Side-chain changes in a nanobody directed at a DUF2922 domain-containing protein

A site that mixes nonpolar side chains with charged ones poses a double problem: a binder has to cover the oily surface without leaving buried charges unpaired. The target here, a DUF2922 domain-containing protein from Bacillaceae (possibly a single domain of it), presents such a mixture across helix, strands and loops. Every structure and binding outcome described below is computed rather than measured.

Target sequence: MTKKLELTFGTADGSVSTISVDDPKEPIDIAEVITVMEEMIASEAVQSTKGKLTNVKGARLVERTVTDYEIV

Starting nanobody (VHH) sequence: EVQLVESGGRLVRTGGSLRLSCAASGSIDSISVVGWFRQAPGKEREVVALIWLHHPFTWHADFVKGRFTISRDNAKNTVYLQMNSLKPEDTAVYYCAAIIRYTNRRYWGQGTQVTVSS

Numbering is sequential along each chain and follows no antibody scheme. All mutations are in the nanobody, and each candidate is made from and compared with the working design, the best one so far.

The first candidate combines P56K in CDR2 with N104D and R106I in CDR3. The old residues have no assignable contacts, because the starting design cannot be placed reliably on the target. Predicted affinity is lower, and the mutations are dropped. This candidate has no dependable pose either, so contacts offer no explanation.

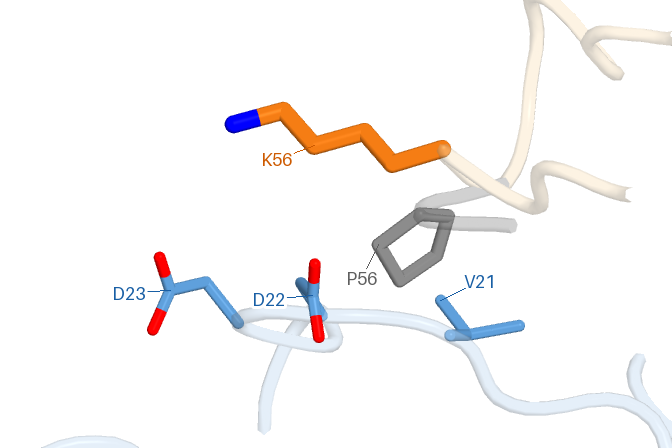
P56K near target V21, D22 and D23, with the old binder laid onto the new pose, the old side chain gray, the new one orange and target residues blue. Throughout, dashed lines are the polar contacts of just the one model drawn; a bond that most other predictions lack is treated as absent in the text.

The next candidate carries N104F alone, replacing an asparagine whose partners are unknown. Predicted affinity rises, and this becomes the working design. The nanobody now takes a defined position, with F104 lying against E39, A42 and S43 of the target helix. The aromatic ring probably supplies a broad packing face that the small, polar amide lacks.

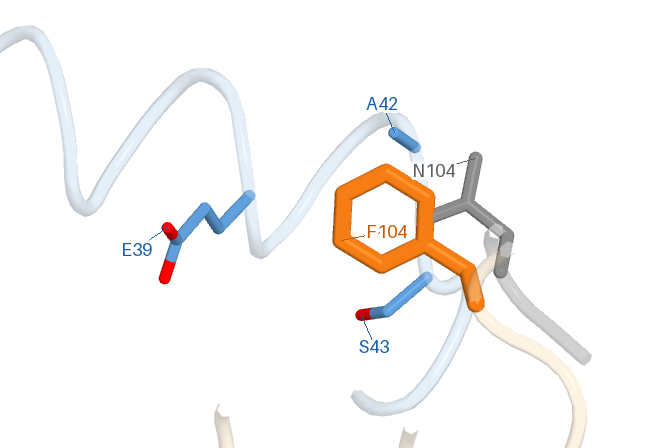
N104F with target E39, A42 and S43.

S32K, in CDR1, replaces a serine that hydrogen bonds to target E39. The candidate is far less likely to bind, by the model, and loses its defined pose. Although lysine could in principle pair with glutamate, its long side chain may not fit where serine sits.

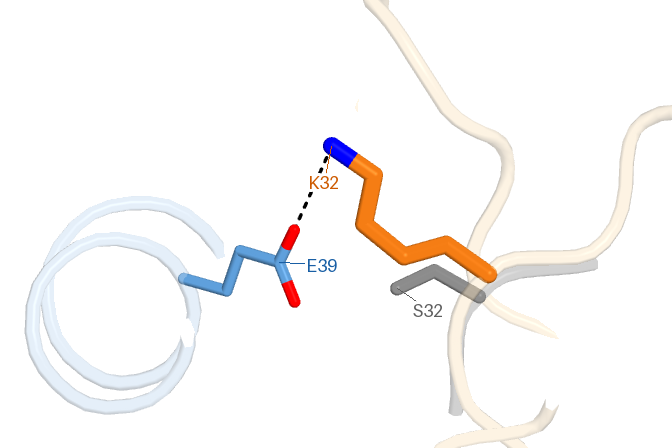
S32K beside target E39.

H55Y, P56A and F104N are tried together. In CDR2, H55 hydrogen bonds to target E32 and touches V36, while P56 rests against target K25 and E32; F104 covers target E39, A42 and S43. The combination comes out behind in the prediction. Y55 bonds to the backbone of target K25 and touches target V33 and V36, A56 has no consistent partner, and N104 bonds to the backbone of target A42 and touches S43. Packing appears elsewhere against target L7 and V46, but binder S32 and W52 both lose their hydrogen bonds to target E39. Poorer engagement of that glutamate may be the cost, though no single mutation can be blamed.

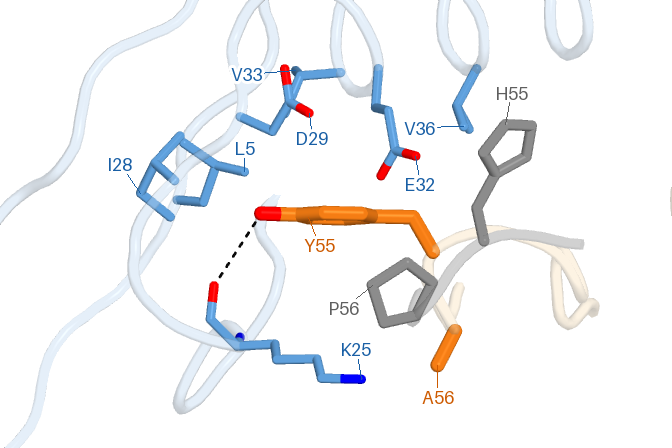
H55Y and P56A among target residues including K25, E32, V33 and V36.

Another candidate pairs P56Q with R106F. P56 contacts target K25 and E32, and R106 hydrogen bonds to the backbone of target S43 and E44. Predicted affinity falls sharply, and no reliable pose remains. Loosening CDR2 while removing those bonds may be too much in this sequence, but the two effects are not separated.

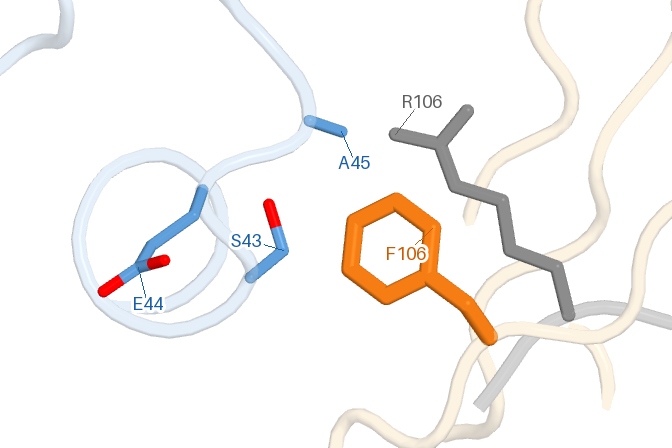
R106F with target S43, E44 and A45.

F57L changes a CDR2 ring that spans L5 and V21 on the target's strands and E32, V33 and V36 on its helix. The candidate comes out far behind in the prediction and cannot be positioned with confidence. Leucine is also nonpolar, so the reach and flat shape of phenylalanine seem to matter in bridging these surfaces.

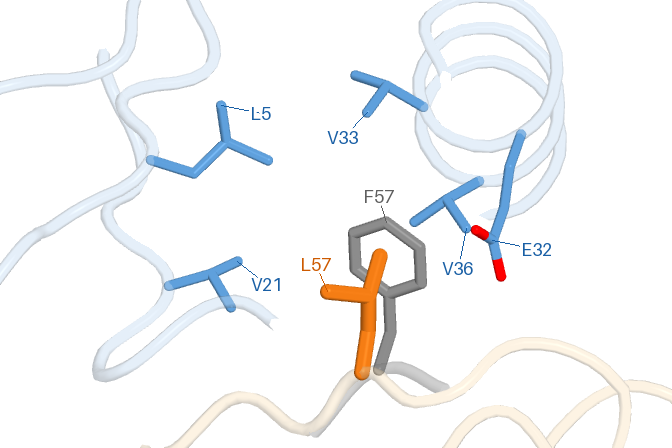
F57L with target L5, V21, E32, V33 and V36.

F104H exchanges the ring lying against target E39, A42 and S43 for an imidazole. Predicted affinity falls. H104 touches only target A42, and binder S32 loses its hydrogen bond to target E39. A smaller, more polar ring apparently covers this stretch of helix less well.

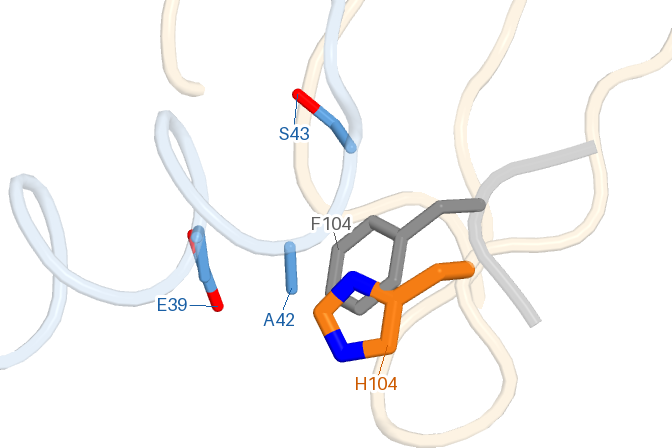
F104H with target E39, A42 and S43.

S32R, W52D and F57I come as a set. S32 and the CDR2 residue W52 each hydrogen bond to target E39, W52 also lies against target V36 and M40, and F57 bridges the strands and helix. Predicted affinity is much lower, with no trustworthy placement. Removing two aromatic side chains and bringing an aspartate toward a glutamate are plausible causes, as is crowding by arginine.

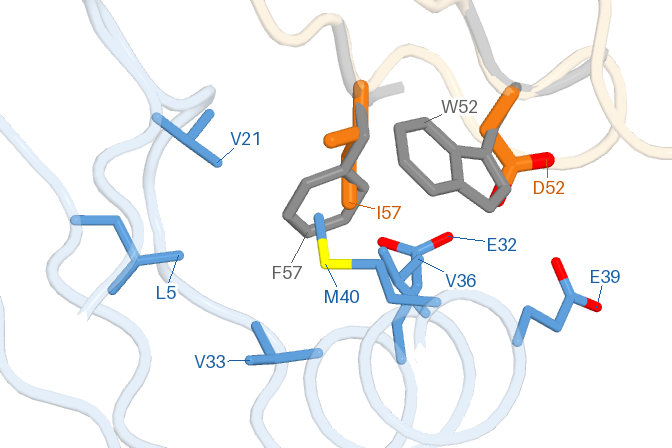
F57I and W52D laid onto the earlier design's pose, with target residues including V21, V36, E39 and M40.

L50Y enlarges a CDR2 leucine that touches A45 in a target loop. By the model, the candidate is much less likely to bind. Its pose is too uncertain to assign contacts, but the space beside this loop may be too tight for a tyrosine ring.

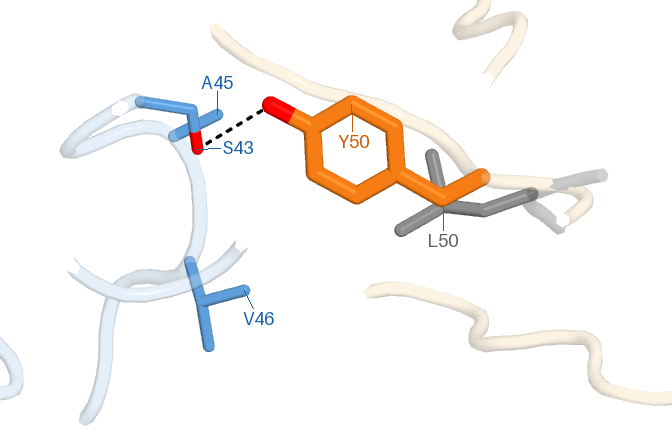
L50Y with target S43, A45 and V46.

V33I is then combined with P56Q. Binder V33, in CDR1, only grazes target E39, and P56 sits against target K25 and E32. Predicted affinity is higher, and both mutations join N104F in the working design. I33 lightly brushes target E39 and S43, while Q56 both packs against target K25 and hydrogen bonds to it. The new bond or the extra nonpolar bulk could be responsible. Glutamine at position 56 seems acceptable in this setting, despite its earlier showing alongside R106F.

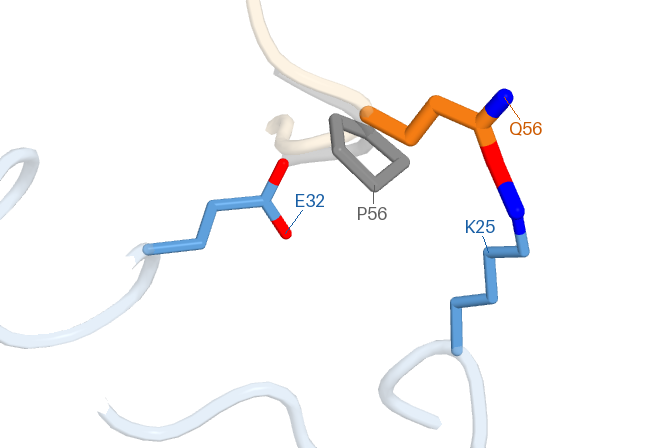
P56Q with target K25 and E32.

I33K puts a charge in place of the isoleucine that brushes target E39 and S43. Predicted affinity falls steeply, and the pose becomes uncertain. The position may be too enclosed for a long, charged side chain, even with a glutamate nearby.

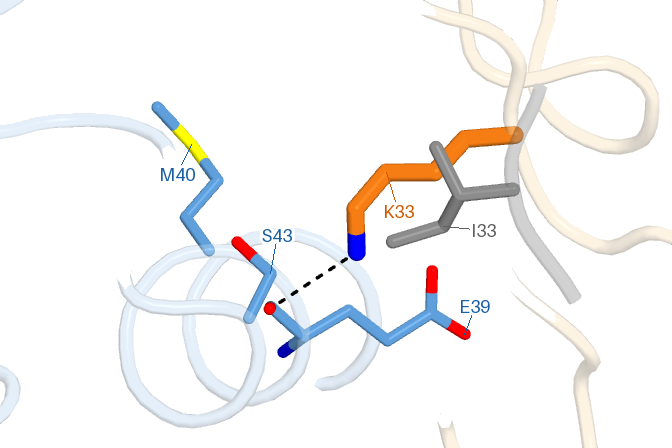
I33K with target E39, M40 and S43.

W52N, F57V and F104R replace three aromatic residues at once. W52 touches target V36 and M40 and bonds to E39, F57 meets target L5, V21 and V36, and F104 covers target E39, A42 and S43. The prediction puts this candidate far behind, without a settled pose. Loss of much of the nonpolar packing is the likely reason, though each mutation's share is unknown.

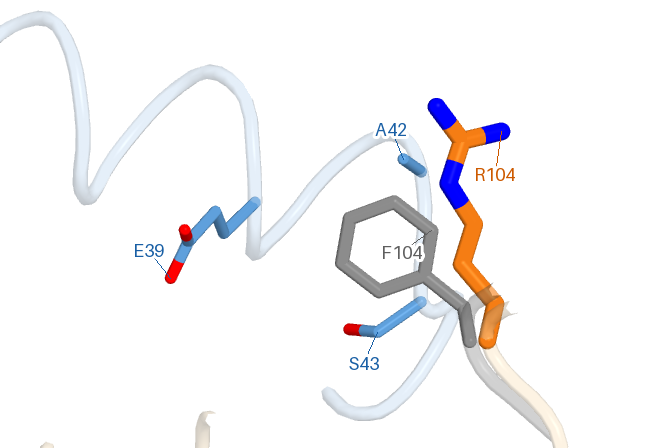
F104R laid onto the earlier design's pose, with target E39, A42 and S43.

L50I swaps the leucine touching target A45 for its isomer. Predicted affinity is much lower. I50 reaches both target A45 and V46, while binder R45 loses a backbone hydrogen bond to target Q47. Branching nearer the main chain may shift the fit, but these modest contact changes do not fully explain so large a drop.

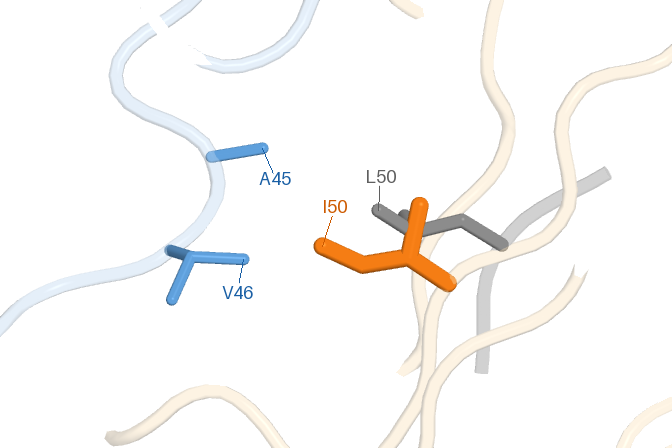
L50I with target A45 and V46.

H55K, W59Y and R106F are introduced together. H55 lies against target E32, T35 and V36, W59 in CDR2 covers target I19, M40 and V46, and R106 bonds to the backbone of target S43 and E44. The candidate comes out ahead in the prediction, and all three mutations enter the working design. K55 keeps the histidine's packing partners and adds a salt bridge to target E39, Y59 meets the same residues as the tryptophan, and F106 rests on target A45. The hydrogen bonds from binder S32 to target E39 and from binder R45 to target Q47 disappear. The salt bridge may outweigh the lost bonds, but its contribution is not isolated.

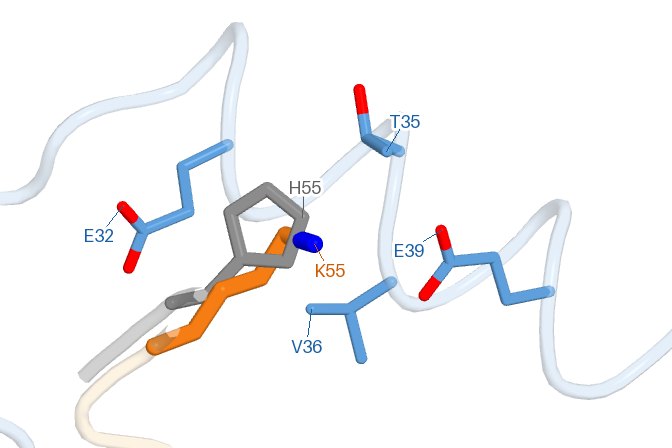
H55K with target E32, T35, V36 and E39.

The next candidate carries K55H, Y59W and F104N. K55 pairs with target E39, Y59 touches target I19, M40 and V46, and F104 lies along the helix. It is less likely to bind, by the model. H55 hydrogen bonds to target E32, W59 misses target M40, and N104 bonds to target E44 and, backbone to backbone, to A42. These bonds and some new packing elsewhere apparently do not make up for the salt bridge and the phenyl ring.

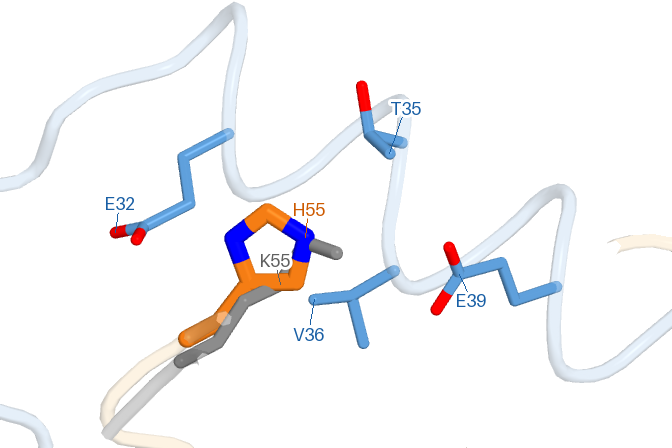
K55H with target E32, T35, V36 and E39.

Q56A shortens a glutamine that now rests against target K25 without a hydrogen bond. Predicted affinity is essentially unchanged, and the working design keeps Q56. Alanine still touches target K25, suggesting that the amide adds little here.

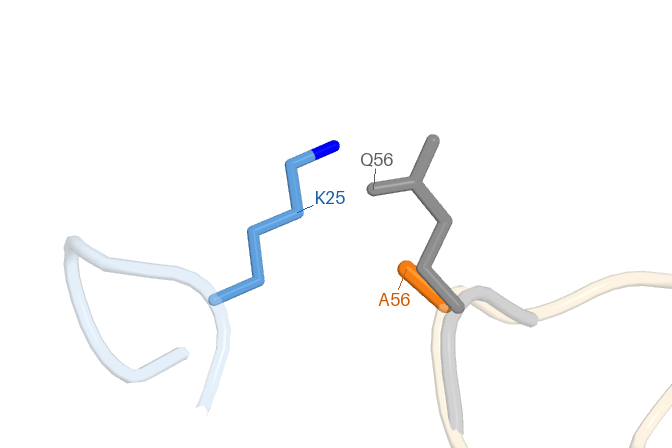
Q56A beside target K25.

S32M is paired with F104I. S32 now only skims target E39, while F104 covers target E39, A42 and S43. Predicted affinity falls a long way, and the nanobody has no dependable placement. Methionine may crowd position 32, as suspected for lysine and arginine, and isoleucine lacks a flat face for the helix; either could account for the result.

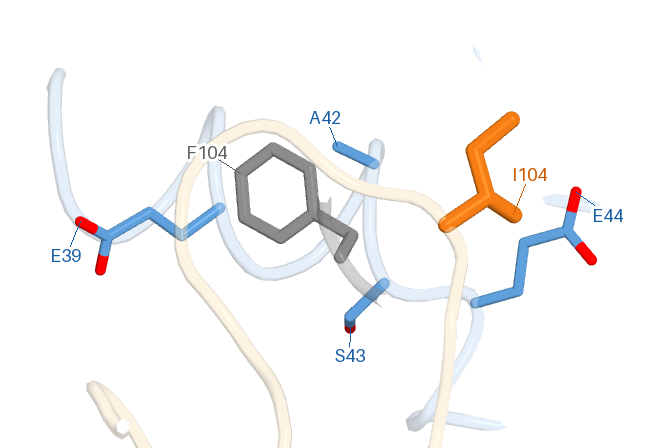
F104I with target E39, A42, S43 and E44.

The best design overall carries V33I, H55K, P56Q, W59Y, N104F and R106F. Its predicted affinity is far higher than that of the starting nanobody, and its interface is modelled with moderate confidence.

Final nanobody sequence: EVQLVESGGRLVRTGGSLRLSCAASGSIDSISIVGWFRQAPGKEREVVALIWLHKQFTYHADFVKGRFTISRDNAKNTVYLQMNSLKPEDTAVYYCAAIIRYTFRFYWGQGTQVTVSS

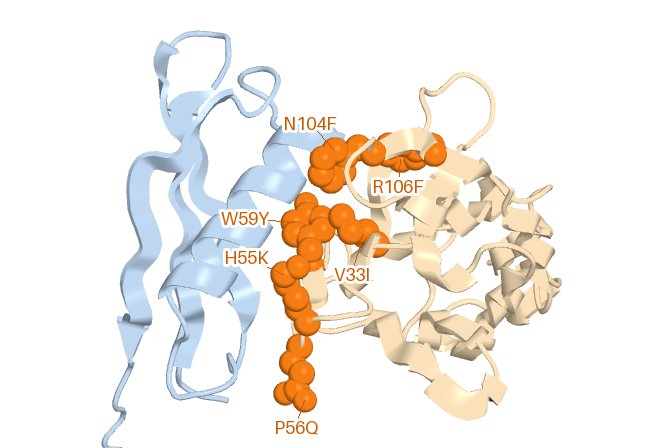
The whole final complex, with the target pale blue, the binder pale orange and side chains that differ from the start as orange spheres.

The predictions favor an aromatic core in CDR2: W52 on target V36 and M40, F57 bridging target L7 and V21 to the helix, and Y59 over target I19, M40 and V46. Beside this core, target E39 takes a hydrogen bond from W52 and a salt bridge from K55. In CDR3, they favor phenylalanine at position 104 against target E39, A42 and S43, the only gain traced to a single mutation. Binder L50 and F106 meet target A45, I99 touches target S43, and framework K65 bonds to the backbone of target S20. Position 56 accepts glutamine or alanine. The changes to avoid, by the model, are long side chains at binder position 32, lysine at 33, tyrosine or isoleucine at 50, and replacement of the phenyl rings at 57 and 104. W52 is probably best kept too, although it is only ever changed alongside other residues.